Side-chain changes in a minibinder against a Macrosiphini replication protein A OB domain protein

The target is a replication protein A OB domain-containing protein from Macrosiphini, possibly a single domain of it.

Target sequence: MEFEFIKLKNLADVNKDQTIDIIGIIKHIGKVQTSTTAKGAILKRKEIVIIDDTKSKISLILWDTPQIDNFEGTVNDSIILKNVQVFDYYGVKNLGHPSITLINSNIEEAKRLTQ

Starting minibinder: MKSAKEVFKDKGIETLNELANYLNEDIEEKIDFIGENVTDEEELEKLLKSILGFVKDGFVLKDKEIKEKLIDVLKEKFSKYDIVDEYIEELRKN

Computed backbone of the complex, before any changes:
């Protein structure tokens, strides 16, 4: 599996809706939140705050109930997101819909972040 | 008047949790500020689009009384603009 990690401080250069690879440390794991869509449907989300070695942080939003229920990370774990989508709320970016999520991977970059 | 993007940058908002906290803090005062300071239709529409987006995505409190306060400000201060009725309808749906 190959990665091309983008630093969080450089996300301003990434196009909206583009997918990227990121690596960081879990800073915060939010409680499950509910919202109501425009059509009245109930939507769940879970926020995971990730910080990287640039000291920038970003939200990963898990929208899918299996991803929410199966999330196995804890605070201070390393996290890798493969092909994650980038969203933008007036300059405040967030990540969603990763293809693969790796917690405490054995790759050198993840080991370096946890030292 | 600073844009939403400039305000969030100036406040150092980096995560959606920080954004939600900012938006909900003193929200009634922010609504009053809109009524007192927004002076043209283009500015109002940009602001209403952002507010509706935050409401639809669940970032702003879903308190009915606060939503009606915004609607009252729109009716009182901005009824001269053609777009207002459409945004009031959208706010009531969400």
């Amino acid at each position: 599996m190959e990665f091309e990690f983008i630093k969080l401080k450089n996300l301003a250069d990434v196009n909206k809706d583009q997918t990227i690879d990121i690596i960081g440390i879990i800073k915060h794991i939010g409680k499950v939140q509910t919202s109501t869509t425009a059509k009245g449907a109930i939507l769940k989300r879970k926020e995971i705050v990730i910080i990287d070695d640039t000291k920038s942080k970003i939200s990963l939003i898990l929208w899918d109930t299996p991803q929410i229920d199966n999330f196995e990370g804890t605070v201070n774990d390393s996290i890798i997101l493969k092909n994650v989508q980038v969203f933008d709320y007036y300059g405040v970016k967030n990540l969603g819909h990763p293809s693969i999520t790796l917690i405490n991977s054995n790759i050198e970059e993840a080991k370096r972040l946890t030292q | 008047m600073k844009s939403a993007k400039e305000v969030f940058k100036d406040k150092g908002i980096e995560t959606l949790n920080e954004l939600a906290n900012y938006l909900n803090e003193d929200i009634e005062e922010k609504i009053d500020f809109i009524g007192e300071n927004v002076t043209d239709e283009e500015e109002l529409e940009k602001l209403l689009k952002s507010i509706l987006g935050f409401v639809k995505d669940g970032f702003v409190l879903k308190d009915k009384e606060i939503k009606e306060k915004l609607i009252d400000v729109l009716k009182e201060k901005f009824s001269k603009y053609d777009i207002v009725d459409e945004y009031i309808e959208e706010l009531r749906k969400n």

All structures here are computed rather than measured, and every verdict on binding is a prediction drawn from a modeled interface.

Round 1 changed binder Phe59 to Leu, which was predicted to be neutral. This loop position stayed hydrophobic but lost its aromatic ring. Neither version could be placed reliably on the target, so there were no contacts to compare, and the starting design remained the incumbent.

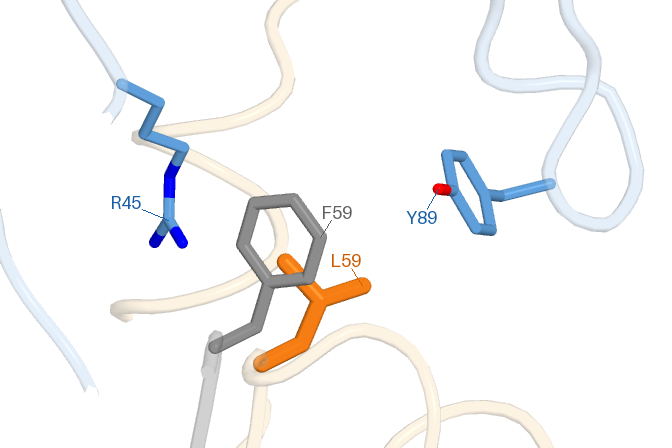
Binder Phe59 to Leu near target Arg45 and Tyr89, with the old side chain gray, the new one orange and target residues blue. These views use one predicted model apiece and draw its polar contacts as dashes; some don't hold up in repeat predictions, and the text doesn't count them.

Round 2 took binder Phe8 to Tyr, and computed binding went down. The change added a hydroxyl to a ring in helix 1, but with the docking still uncertain, no particular contact could be blamed.

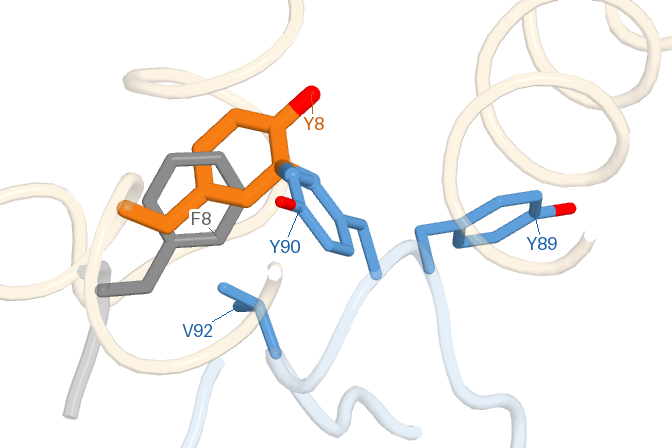
Binder Phe8 to Tyr, with target Tyr89, Tyr90 and Val92.

In round 3, binder Phe8 to Met was expected to reduce affinity, again without a dependable pose. Since both a more polar ring and a flexible chain fared worse, this position may prefer a rigid, nonpolar group. Phe8 stayed.

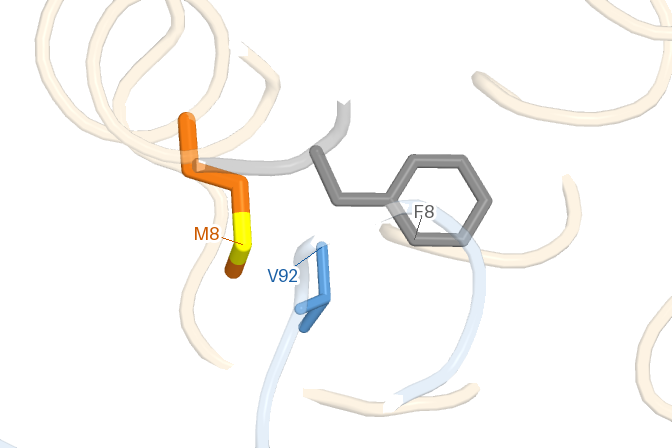
Binder Phe8 to Met beside target Val92, with the old binder overlaid on the new pose.

Round 4 changed binder Lys62 to Pro and was predicted to be deleterious. Proline removes a positive charge and restricts the loop backbone, but the unsettled complex could not show whether either mattered.

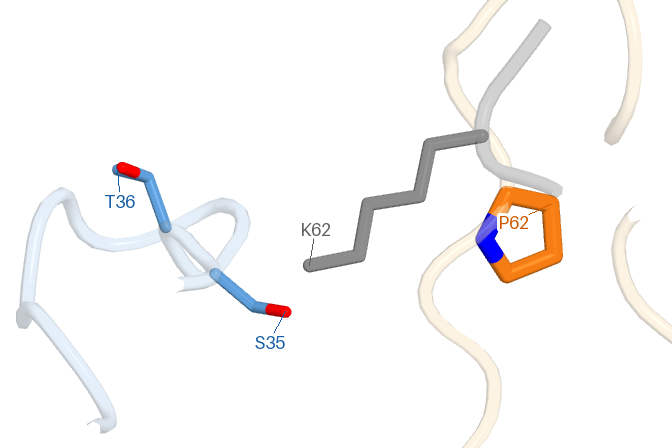
Binder Lys62 to Pro, with target Ser35 and Thr36.

Binder Glu14 to Pro, in round 5, was predicted to weaken binding. This loop lost a carboxylate and a backbone NH, both potential polar partners. There was still no trustworthy interface to explain the result.

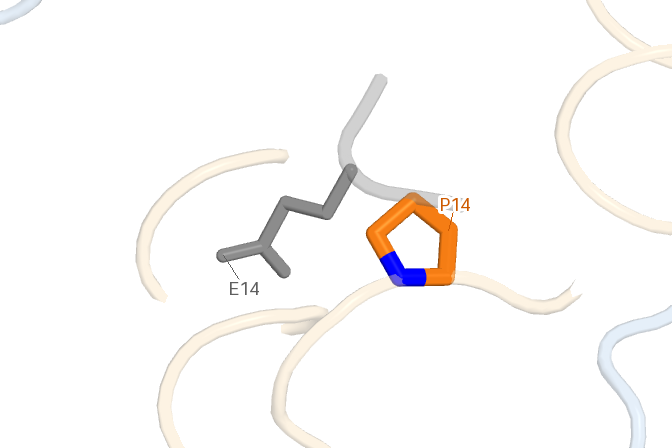
Binder Glu14 to Pro, with the old binder overlaid on the new pose and no target residue near enough to draw.

Round 6 changed binder Asp57 to Leu, and computed binding fell. Replacing an acid in helix 4 with a hydrocarbon left the binder's placement unresolved, so the starting design was still the incumbent.

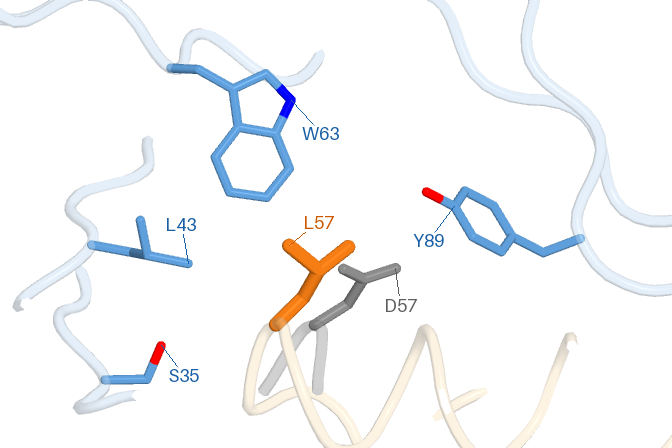
Binder Asp57 to Leu, with target Ser35, Leu43, Trp63 and Tyr89.

Round 7 changed binder Lys56 to Arg, which was expected to enhance affinity greatly. The model now settled on a pose, although the new arginine in helix 4 only grazed target Ser35 and Thr36. Arginine keeps the charge and offers more hydrogen bond donors, but such light contact does not explain so large a gain. This design became the incumbent.

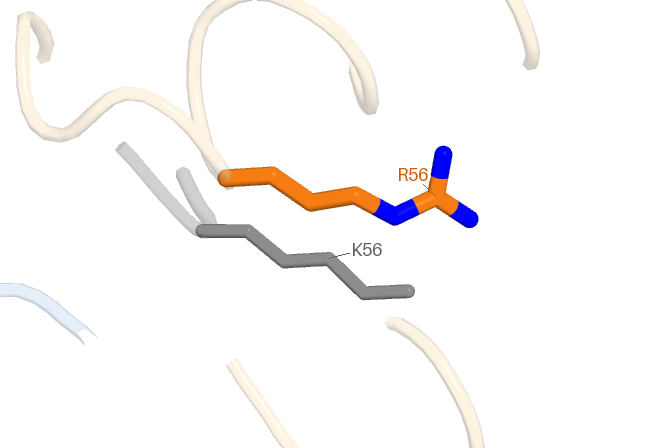
Binder Lys56 to Arg, with the old binder overlaid on the new pose and no target residue near enough to draw.

In round 8, binder Lys5 to Glu was predicted to be deleterious. The lysine, in helix 1, had rested against target Tyr90 and Gly91. With glutamate the binder docked differently, and the residue lay against target Phe87 instead. Lysine's long aliphatic stem, its charge, or both may have helped hold the earlier arrangement, and it was retained.

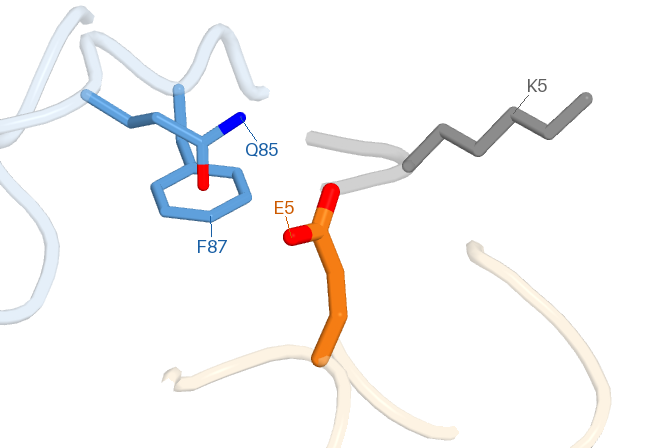
Binder Lys5 to Glu near target Gln85 and Phe87, with the old binder overlaid on the new pose.

Round 9 changed binder Leu16 to Phe, and computed binding dropped sharply. Leu16, in helix 2, had nestled against target Ser59, Ile61, Val92 and Asn94, while its backbone hydrogen bonded to target Glu47 and Ser59. The variant had no reliable pose. Perhaps the larger ring could not be accommodated with the rest of the binder as it stood.

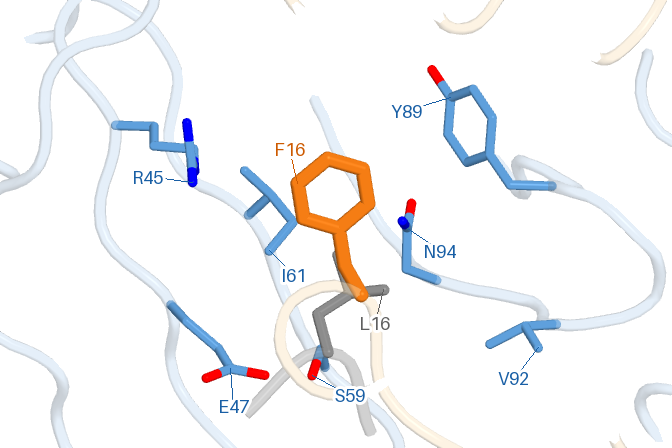
Binder Leu16 to Phe, with target Arg45, Glu47, Ser59, Ile61, Tyr89, Val92 and Asn94.

Round 10 revisited binder Phe59 to Leu, now alongside Arg56, and it was predicted to weaken binding greatly. The phenylalanine had leaned on target Tyr89, and with leucine the docking became uncertain. That aromatic contact may have mattered in this incumbent, whereas in round 1 there had been no defined interface to lose.

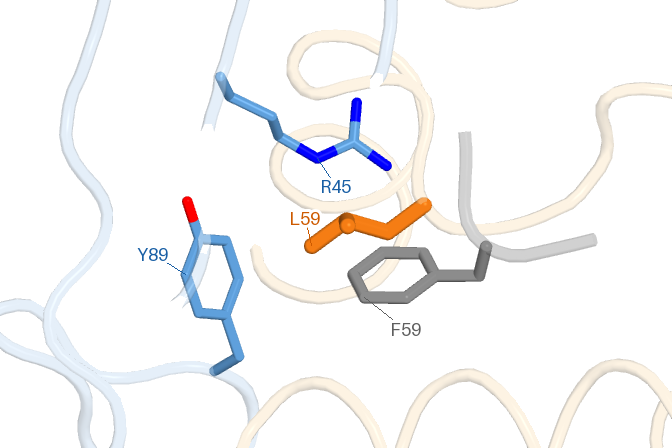
Binder Phe59 to Leu, with target Arg45 and Tyr89.

Round 11 combined binder Leu16 to Ile, Asp57 to Tyr and Ile71 to Arg, and the set was expected to reduce affinity severely. No dependable pose remained. Isoleucine moved the branch point next to a backbone that had hydrogen bonded to target Glu47 and Ser59. Tyrosine replaced an aspartate that had touched and hydrogen bonded to target Tyr89, and whose backbone had bonded to target Arg45. Ile71, in helix 5, had made no consistent target contact. The loss could not be assigned to any one of the three.

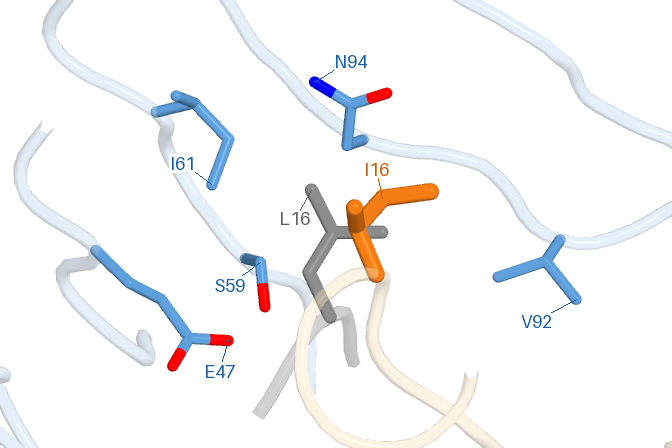
Binder Leu16 to Ile, with target Glu47, Ser59, Ile61, Val92 and Asn94.

In round 12, binder Leu16 to Thr was predicted to be strongly deleterious. The pose shifted, putting threonine against target Tyr89, Val92, Lys93 and Asn94, with a hydrogen bond to Asn94. The position lost its contact with target Ile61 and its backbone bonds to target Glu47 and Ser59.

Nearby, binder Glu14 traded a hydrogen bond to the backbone of target Lys57 for a salt bridge with that residue. Binder Thr15 and Asn17 gained hydrogen bonds to target Glu47 and Gln33, respectively, while binder Lys5 left target Gly91 and binder Thr15 left target Val49. The new polar contacts apparently could not replace a well-seated hydrophobic residue and its backbone bonds, and Leu16 stayed.

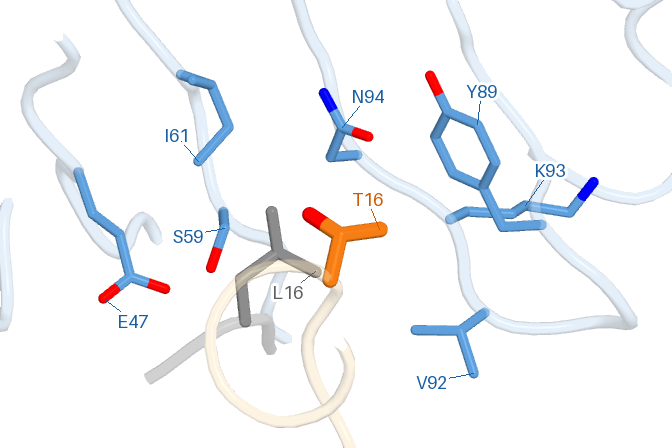
Binder Leu16 to Thr, with target Glu47, Ser59, Ile61, Tyr89, Val92, Lys93 and Asn94.

Round 13 changed binder Lys5 to Thr, and computed binding went down steeply. The contacts with target Tyr90 and Gly91 gave way to an undefined pose. Both threonine and the earlier glutamate are shorter than lysine and lack its positive charge, so reach or charge could account for both results.

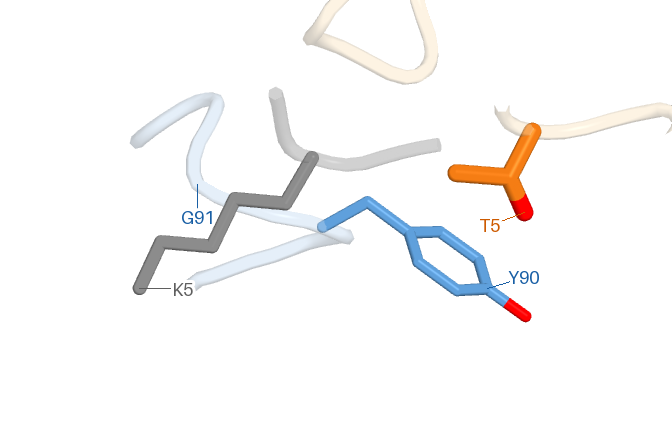
Binder Lys5 to Thr near target Tyr90 and Gly91, with the variant overlaid on the earlier design's pose.

Round 14 combined binder Leu16 to Phe, Asp57 to Met and Phe59 to Leu, which together were predicted to strengthen binding. In a shifted pose, Phe16 kept the backbone bonds to target Glu47 and Ser59 and the contacts with target Ile61 and Asn94, and it exchanged packing on target Ser59 and Val92 for Trp63 and Tyr89. Met57 gave up the aspartate's hydrogen bonds to target Arg45 and Tyr89, lay against target Trp63 and Tyr89, and bonded through its backbone to target Ser35. Leu59 no longer met target Tyr89 and only brushed target Ser35 and Arg45.

Binder Glu14 again swapped its bond to the backbone of target Lys57 for a salt bridge. Binder Asn17 gained hydrogen bonds to target Gln33 and Arg45, and binder Thr15 lost contact with target Lys57 and Ile58.

Phe16 and Leu59 had each been strongly deleterious in the predictions when added singly to this same incumbent, so the changes appear to depend on one another. Possibly the smaller residue at binder position 59 let Phe16 and Met57 gather around the target's aromatic rings. Met57 was never tested alone, so it could not be given the credit. All three were carried forward in the new incumbent.

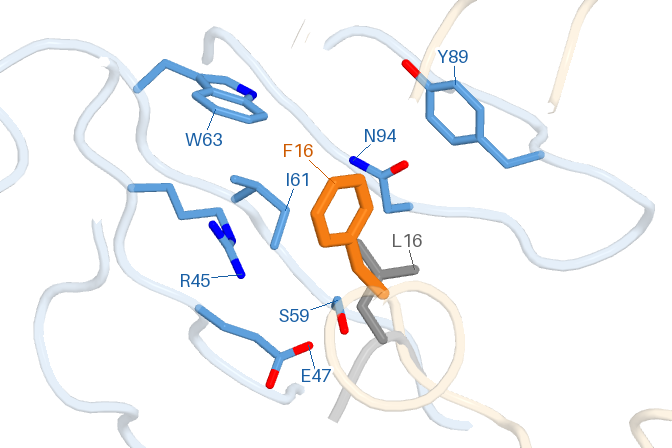
Binder Leu16 to Phe, with target Arg45, Glu47, Ser59, Ile61, Trp63, Tyr89 and Asn94.

Round 15 changed binder Ser50 to Val, and computed binding rose substantially. The serine, in helix 4, had sat against target Tyr89 and Tyr90 and hydrogen bonded to the backbone of Tyr90. Valine gave up that bond but kept both contacts, and its methyl groups probably suited the two rings better than a hydroxyl. Binder Ile13 also gained packing on target Val92, and binder Leu59 settled against target Ser35 and Arg45, while binder Phe8 and Leu47 left target Tyr90. Val50 joined the incumbent.

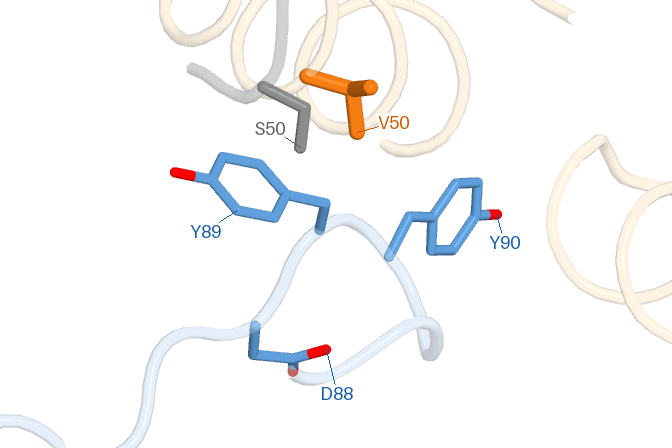
Binder Ser50 to Val, with target Asp88, Tyr89 and Tyr90.

In round 16, binder Ile13 to Val was expected to reduce affinity greatly. From its loop, isoleucine had pressed against target Val92, which valine hardly reached. The single missing carbon probably left a gap in a close hydrophobic fit, and Ile13 was kept.

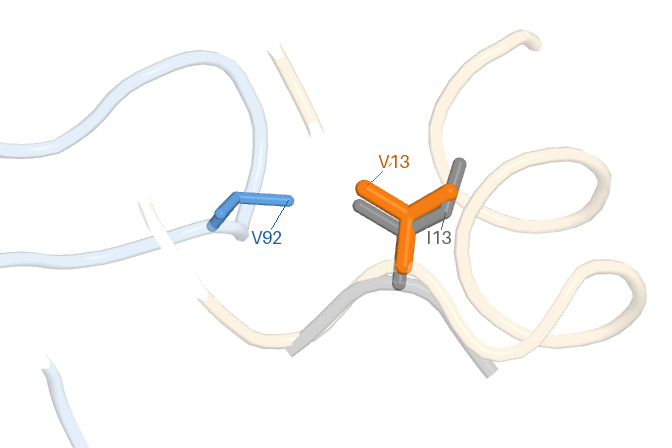
Binder Ile13 to Val, with target Val92.

Round 17 changed binder Phe16 to Tyr and was predicted to weaken binding drastically. Phenylalanine had been surrounded by target Arg45, Ile61, Trp63, Tyr89 and Asn94, with its backbone bonded to target Glu47 and Ser59. Tyrosine yielded no reliable pose. Its hydroxyl may have lacked room or a hydrogen bond partner in that crowded site.

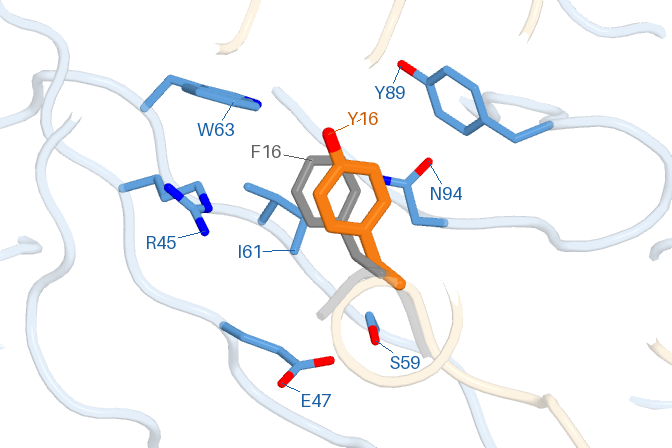
Binder Phe16 to Tyr, with target Arg45, Glu47, Ser59, Ile61, Trp63, Tyr89 and Asn94.

The best design overall came from round 15 and carried Leu16 to Phe, Ser50 to Val, Lys56 to Arg, Asp57 to Met and Phe59 to Leu. It had a confidently modeled interface and was predicted to bind far better than the start.

Final minibinder: MKSAKEVFKDKGIETFNELANYLNEDIEEKIDFIGENVTDEEELEKLLKVILGFVRMGLVLKDKEIKEKLIDVLKEKFSKYDIVDEYIEELRKN

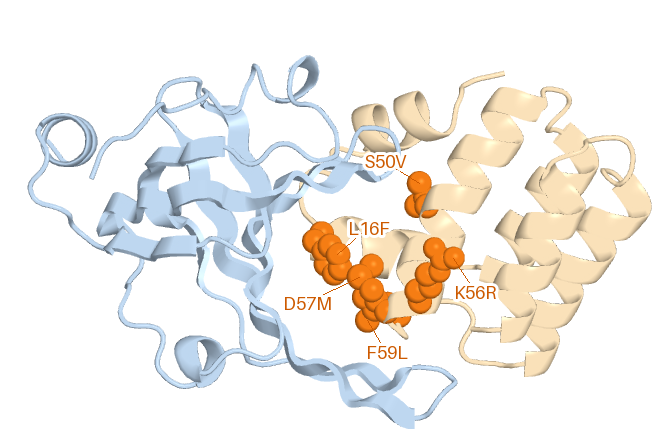
The whole final complex, with the target pale blue, the binder pale orange and the side chains that differ from the start as orange spheres.

The predictions favored a binder that covers the target's aromatic and aliphatic patch with closely fitted nonpolar side chains. Binder Phe16 and Met57 shared target Trp63 and Tyr89, with Phe16 also reaching target Ile61. Binder Val50 spanned target Tyr89 and Tyr90, and binder Leu19 and Phe54 added to the packing on Tyr89. Target Val92 was covered by binder Phe8, Leu19 and Ile13, the last needing its full length. Phe16, Met57 and Leu59 were favored as a set and are best kept together.

Around that patch, the favored design used polar partners. The backbone of binder Phe16 bonded to target Glu47 and Ser59, binder Asn17 bonded to target Gln33, Arg45 and Glu47, and binder Glu14 paired with target Lys57. Binder Glu43 bonded to target Tyr90, and binder Lys62 to the backbone of target Thr36. The predictions also preferred lysine at binder position 5, beside target Tyr90 and Gly91, and arginine at binder position 56, despite its lack of a firm contact.

They argued against hydroxyl-bearing side chains at binder positions 8, 16 and 50, shorter residues at 5 and 13, and, at least in the starting design, proline at 14 or 62.